Side-chain requirements for a minibinder against an actinomycete PqqD family protein

A surface made largely of small and nonpolar side chains poses a problem of fit: a binder must cover it closely enough to exclude water, without crowding it or stranding the polar groups at its rim. The site studied here, on a PqqD family protein from Actinomycetes, was of this kind. Its helices presented alanine, isoleucine, leucine and tryptophan beside a threonine and a glutamine, and an adjoining stretch of strand and loop added leucine, glycine and aspartate. All structures and binding outcomes described here were computed, not measured.

Target sequence: MPVKPTAGVTAALLDDGRLELVSSTTGTRFRCDTVGAAMWIALRQHGGDVETAARTLAGAWESDPVNIRADLDVWVDELCDAGLVGATP

Starting design, a 92-residue minibinder: SEKKNYIKVALKVFSNMEDEKVKKDKEFKKLVKKLSKVINENDDDKDEFEPDTIKEALKIVKELIKIVKKYEKGNPSGNALFLPILESAIAN

This is the structural model for those sequences.
Amino acid sequence: MPVKPTAGVTAALLDDGRLELVSSTTGTRFRCDTVGAAMWIALRQHGGDVETAARTLAGAWESDPVNIRADLDVWVDELCDAGLVGATP
Amino acid sequence: SEKKNYIKVALKVFSNMEDEKVKKDKEFKKLVKKLSKVINENDDDKDEFEPDTIKEALKIVKELIKIVKKYEKGNPSGNALFLPILESAIAN
């Protein structure tokens, strides 16, 4: 169930490490801090596989993968609610 | 182009670290200057750095991350959480 940007969404990593997602279709702009940028990068590096991205983040952060997965799920839901990503079963 | 951008962002994040222990670390300061030099000496109009430049920059980034982790152990900043993921993206 990979998470993918919806059509027309672009991502820019800003100079300070924040991430900005922009939809050319809706004009929506979503800006997140460096943790959100890390979550995005991990998702993109693993083809939108939330489980693999969560394990990668948990390893890098030396943290409980269950807690990291929960945090990632919440963040992905925010992006979904903003119309910036979708998941295809 | 992606790795060039990631390396440049890494330099800016390291240069703007607010943690006083990190900022005052002599090896950290030396490595930031070294990374800046690698970028400046290789920053032409091309989309991407040469593979050897990426490898050199990545080595410096890894060392800088070790120093940040040393000082922020137990309560890592958002930058300390971000930088290892950025490093992995540069490597892959």

In the starting model, binder helix 1 placed Y6 and V9 against target L13, while its K12 formed a salt bridge with target D15. Binder helix 5 laid L81, F82, I85 and A89 along the target's helical face. Each mutant was made from the best design so far and compared with it. Substitutions always refer to the binder.

(1) N75->H altered a loop residue that had no persistent contact with the target. The calculation was essentially indifferent, and the starting design was retained. Histidine made no lasting contact either, so the exchange of one polar side chain for another probably took place too far from the target to matter.

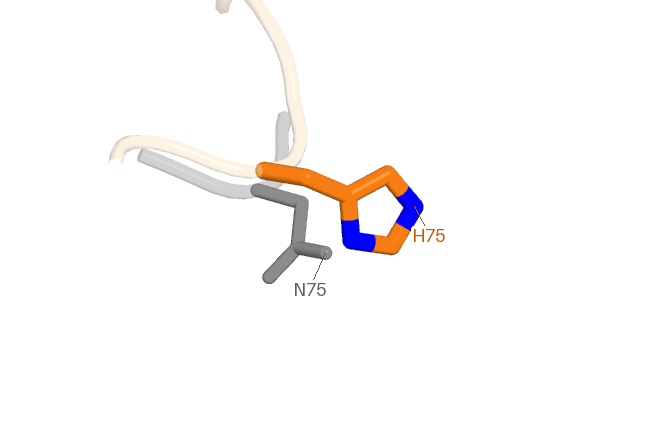
N75->H, with no target residue near enough to draw; close-ups show the old side chain in gray, the new one in orange and target residues in blue. Each close-up shows one of several predicted models, with close polar atoms joined by dashes; a bond that most other predictions lack is treated as absent in the text.

(2) V9->Y/L86->K replaced a helix 1 valine resting on target L13 and a helix 5 leucine that only grazed target L13 and I41. This mutant was strongly disfavored by the calculation and was set aside. No reliable binding pose emerged. A bulky ring near the strand or a charge beside nonpolar residues could each have been responsible.

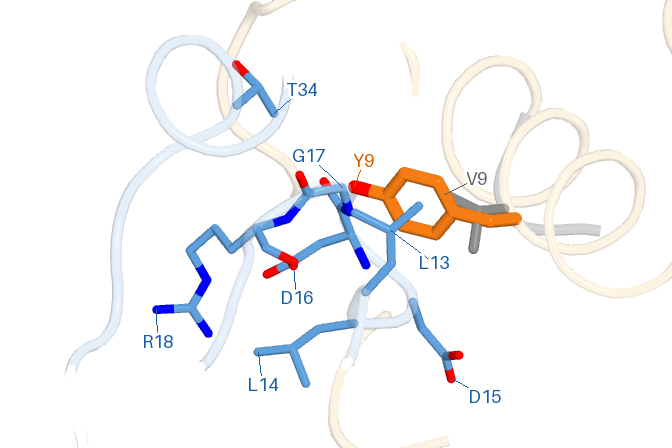
V9->Y, overlaid on the earlier design's pose, near target L13, D15 and G17.

(3) V9->Y was next made alone, again replacing the valine on target L13. The calculation disfavored it, though less severely than the pair, and it was not kept. Tyrosine lay against target L13 and G17 and hydrogen-bonded to the G17 backbone, but binder F82 lost L13 and met target I41 instead. The ring may have disturbed neighboring packing by more than its new bond repaid. The milder outcome also suggested that L86->K had added to the previous penalty.

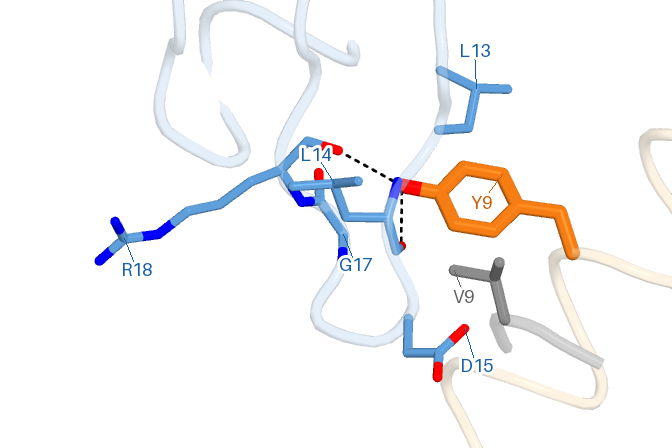
V9->Y beside target L13, D15 and G17.

(4) N79->D/L81->K changed two helix 5 residues: N79 brushed target T34, and L81 lay against target W61, to which it also made a backbone hydrogen bond. The pair was favored by the calculation and became the best design so far. D79 hydrogen-bonded to T34, K81 preserved both interactions with W61, and binder V9 now reached target D15. A carboxylate is a good acceptor for a threonine hydroxyl, and lysine's methylene chain can cover an indole while its charge stays in water. Either substitution might have supplied the gain.

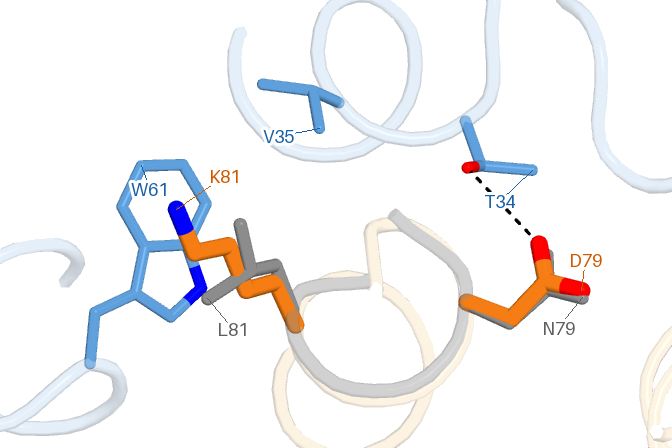
N79->D/L81->K with target T34, V35 and W61.

(5) F82->D exchanged the helix 5 aromatic ring that spanned target L13, G17, T34, A37 and A38 for a short acid. It was heavily disfavored, and F82 stayed. The mutant could not be placed on the target with confidence. Aspartate would presumably have left this mostly nonpolar patch uncovered while paying to shed its own water.

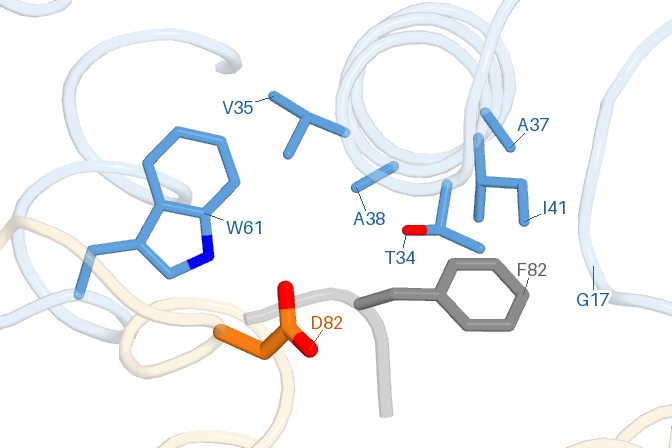
F82->D, superposed on the earlier design's pose, among target G17, T34, A37 and A38.

(6) G78->I added a branched side chain to the loop just before helix 5, where glycine made a backbone hydrogen bond to target T34. The calculation strongly disfavored the substitution, which was discarded. Isoleucine contacted target T34 and V35, but the backbone bond disappeared, as did the bond from binder D79 to T34. Glycine probably allowed a close approach or a backbone conformation that isoleucine could not match.

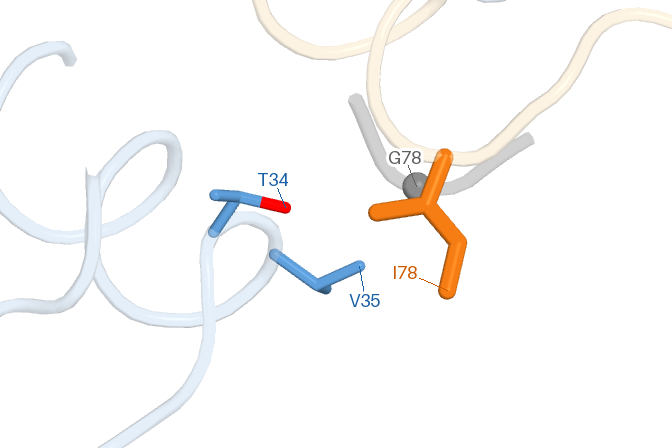
G78->I next to target T34 and V35.

(7) Y6->T/K81->L shortened the helix 1 tyrosine that contacted target L13 and returned the lysine on target W61 to leucine. The combination was disfavored by a wide margin and was dropped. It yielded no dependable pose. Since leucine at 81 had been compatible with binding in the starting model, loss of the tyrosine's broad surface was the likelier cause, although this was not tested alone.

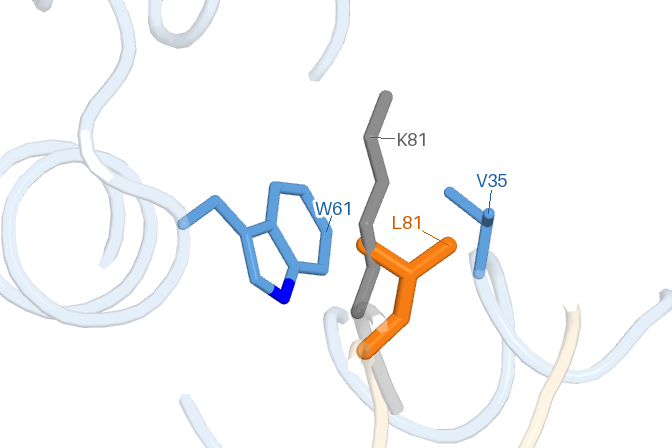
K81->L with target V35 and W61.

(8) V9->I added a single methylene group to the valine touching target L13 and D15. The calculation disfavored this mutant, so valine remained. Isoleucine kept L13 but not D15, the bond from binder D79 to target T34 was lost, and binder F82 again traded target L13 for I41. That both larger residues tried at position 9 had this effect on F82 suggested little spare room there.

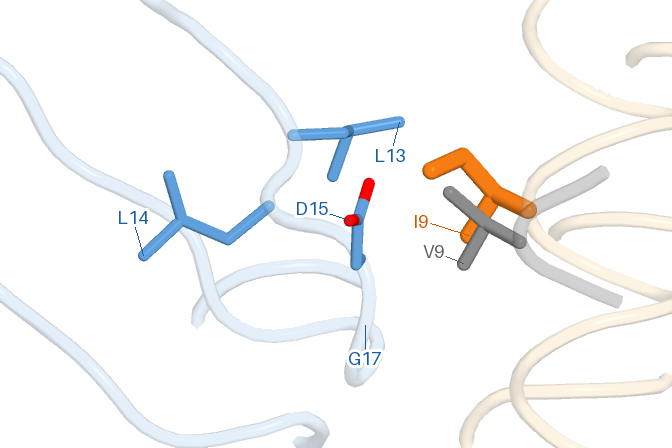
V9->I beside target L13, D15 and G17.

(9) V13->I/D79->N enlarged a helix 1 valine that skimmed target D16 and G17 and reverted the aspartate bonded to target T34. The mutant was sharply disfavored and was not carried forward. I13 made no consistent target contact, N79 only brushed T34, and binder V9 lost target D15. The result fitted a useful role for the aspartate's hydrogen bond, but extra bulk at position 13 could also have unsettled the binder.

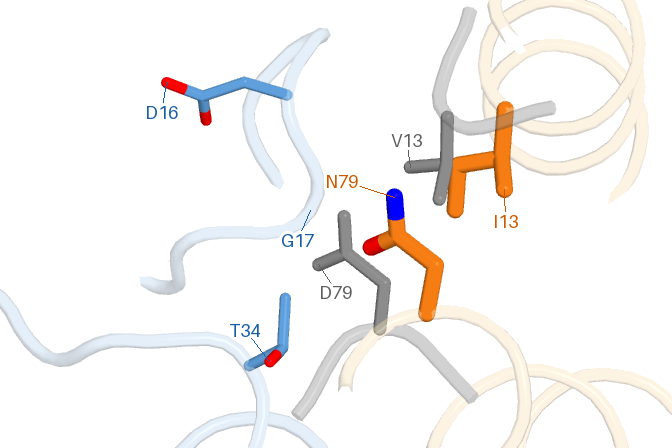
V13->I/D79->N with target D16, G17 and T34.

(10) N5->Q lengthened a helix 1 amide that had only marginal contact with target L13. This substitution was favored by the calculation, and the mutant became the best design so far. Glutamine formed a hydrogen bond to the L13 backbone, with no other contact changing. The additional methylene apparently brought the same polar group within reach of the target's strand.

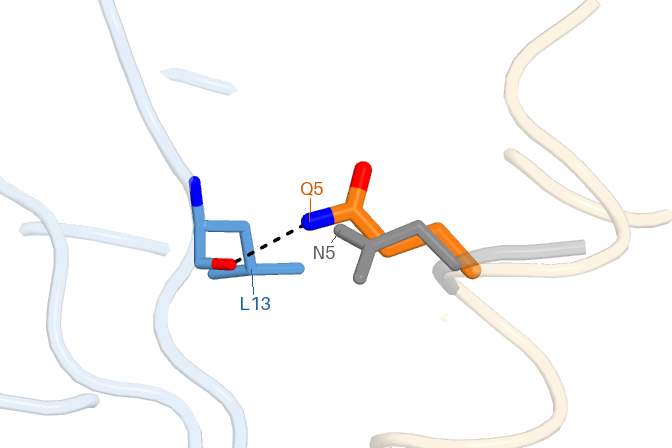
N5->Q beside target L13.

(11) N92->D put an acid at the binder's C-terminus, where asparagine lightly touched target Q45. It was neither favored nor disfavored to any real degree, and N92 was retained. Aspartate touched Q45 just as lightly, while binder A89 lost its contact with that residue. The chain end was probably too exposed for the added charge to count.

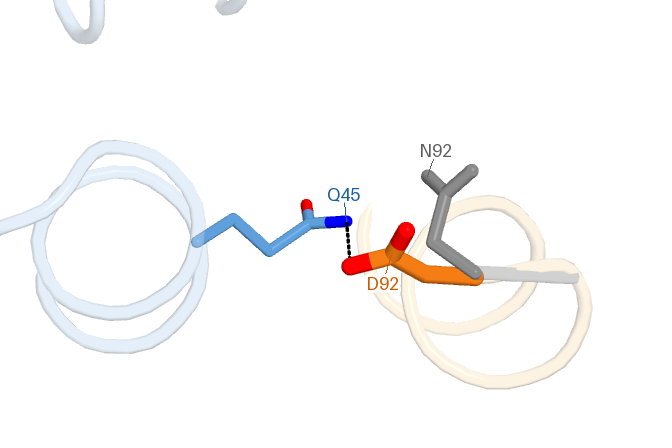
N92->D near target Q45.

(12) Q5->M/L86->V replaced the glutamine bonded to the target L13 backbone and trimmed the leucine at the fringe of target L13 and I41. The calculation strongly disfavored the pair, and neither was kept. M5 only grazed target A11 and L13, and V86 only I41. Binder Y6 moved from L13 to I41, and G78 lost its bond to target T34. Methionine could not reproduce the amide's hydrogen bond, and valine may have left a gap in the packing, but their shares could not be separated.

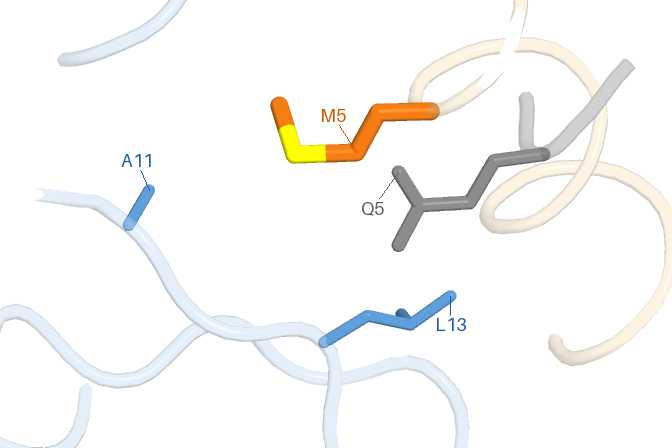
Q5->M near target A11 and L13.

(13) I85->L/L86->A reshaped the helix 5 isoleucine seated against target A38, I41 and L57 and cut back its neighbor, which skirted target L13 and I41. This mutant was markedly disfavored and was abandoned. Its position on the target was left uncertain. Leucine branches farther from the backbone than isoleucine and may have fitted poorly, while alanine removed most of the nonpolar bulk at 86.

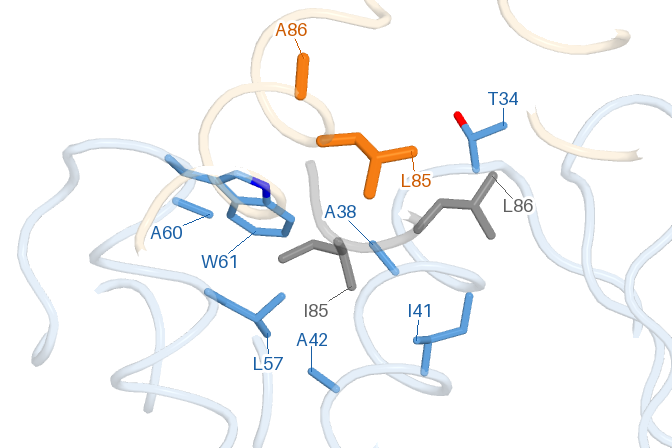
I85->L/L86->A, laid over the earlier design's pose, with target A38, I41, L57 and W61.

(14) K69->F/L86->V changed a helix 4 lysine in slight contact with target A60, together with the leucine bordering target L13 and I41. The calculation again disfavored the result by a large margin, leaving the best design so far unchanged. No credible pose was obtained. Every mutant lacking L86 had fared very poorly, which its sparse target contacts did not explain. It may have supported the binder's own fold, although it was never substituted alone.

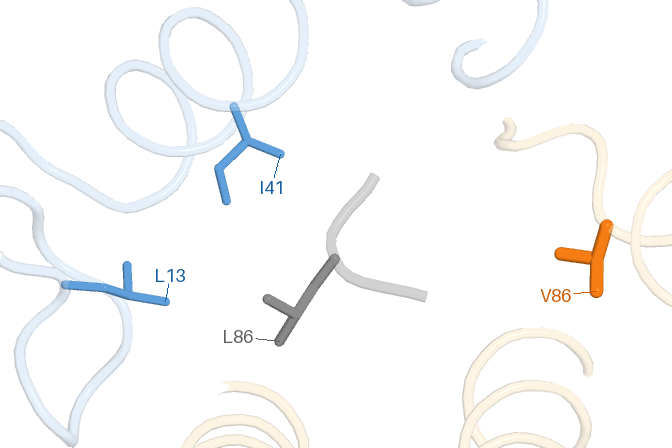
L86->V, overlaid on the earlier design's pose, with target L13 and I41.

(15) K12->R/F82->M exchanged the helix 1 lysine lying against target D15 and the phenylalanine covering target L13, G17, T34, A37 and A38. The calculation showed no clear preference, and the mutant was not adopted. R12 contacted target D16, and M82 retained only G17 and T34. Meanwhile binder Q5 gained a hydrogen bond to D15, Y6 reached target I41, and G78 lost its bond to T34. Gains and losses may have balanced, and an aromatic ring at 82 appeared dispensable.

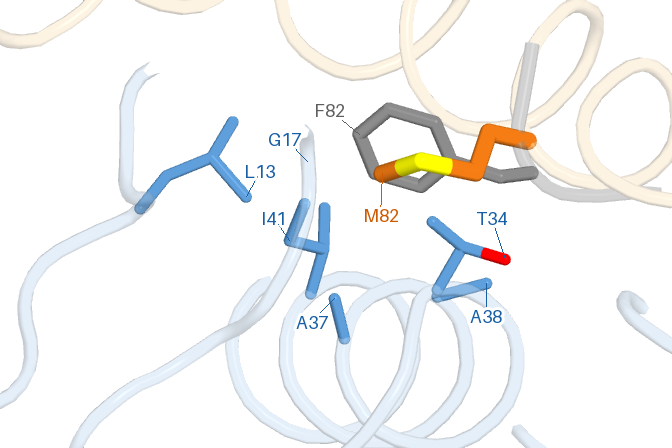
F82->M among target L13, G17, T34, A37, A38 and I41.

(16) P76->L/F82->L replaced a loop proline with no stable target contact and the same broadly engaged phenylalanine. Favored by the calculation, this mutant became the best design so far. L76 stayed clear of the target, while L82 covered target G17, T34, A37 and A38 but released L13. Binder Q5 now lay against L13 and also bonded to target D15, and Y6 reached target I41, although K12 lost D15 and G78 its bond to T34. Leucine may have suited the alanine patch better than methionine while giving helix 1 more room than phenylalanine. A contribution from the altered loop could not be excluded.

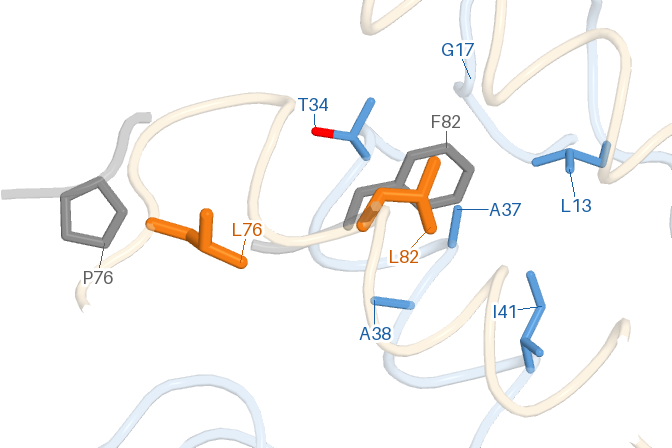
P76->L/F82->L with target L13, G17, T34, A37, A38 and I41.

(17) A89->T enlarged the helix 5 alanine that rested against target Q45. The substitution was disfavored by the calculation, and alanine was kept. Threonine contacted target I41 in place of Q45. Its branched side chain may have fitted less well at this spot, and threonine is also a poorer helix former than alanine.

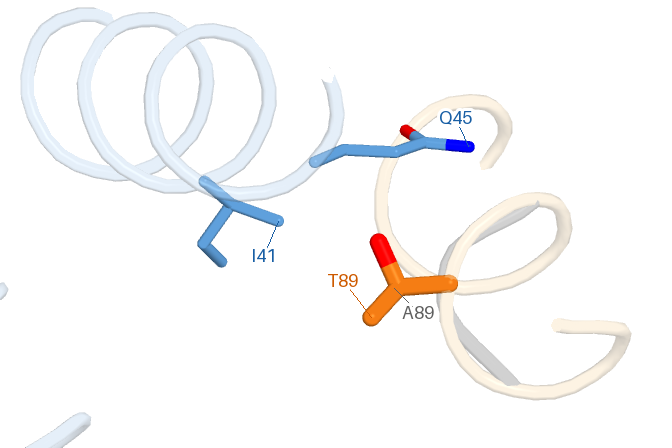
A89->T with target I41 and Q45.

The best design overall was mutant 16, which carried N5->Q/P76->L/N79->D/L81->K/F82->L. The calculation favored it greatly over the starting design and modelled its interface with confidence.

Final design: SEKKQYIKVALKVFSNMEDEKVKKDKEFKKLVKKLSKVINENDDDKDEFEPDTIKEALKIVKELIKIVKKYEKGNLSGDAKLLPILESAIAN

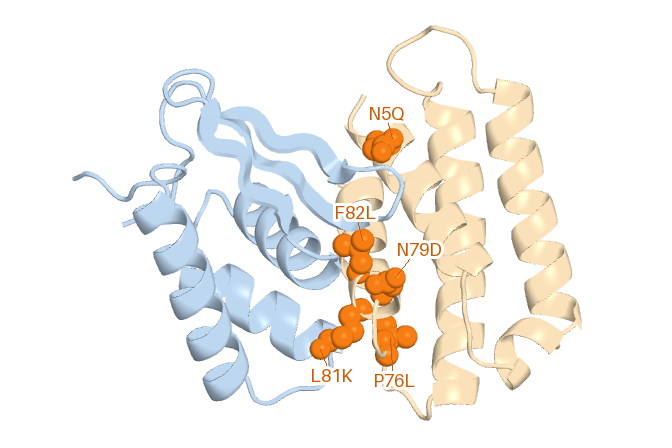
The final complex, with the target in pale blue, the binder in pale orange and side chains that differ from the start as orange spheres.

Taken together, the predictions favored a closely fitted nonpolar center with hydrogen bonds at its edges. On binder helix 5, this meant a hydrophobic residue at 82, leucine in the best design, over target G17, T34, A37 and A38, with I85 against target A38, I41 and L57. P84 met target A60, and a small alanine at 89 suited target Q45. An aspartate at 79 that bonded to target T34 and a long side chain at 81 across target W61 were favored as a pair. On helix 1, the predictions favored a glutamine at 5, able to reach the target L13 backbone and D15, and a compact valine at 9, with Y6 retained against target L13 and I41.

The predictions argued against an acid at 82, a bulky replacement for G78, and larger residues at 9 or 89. Replacing Y6, I85 or L86 also appeared risky, though that evidence came only from paired substitutions. The polar exchanges at 75 and 92 made little difference to predicted binding.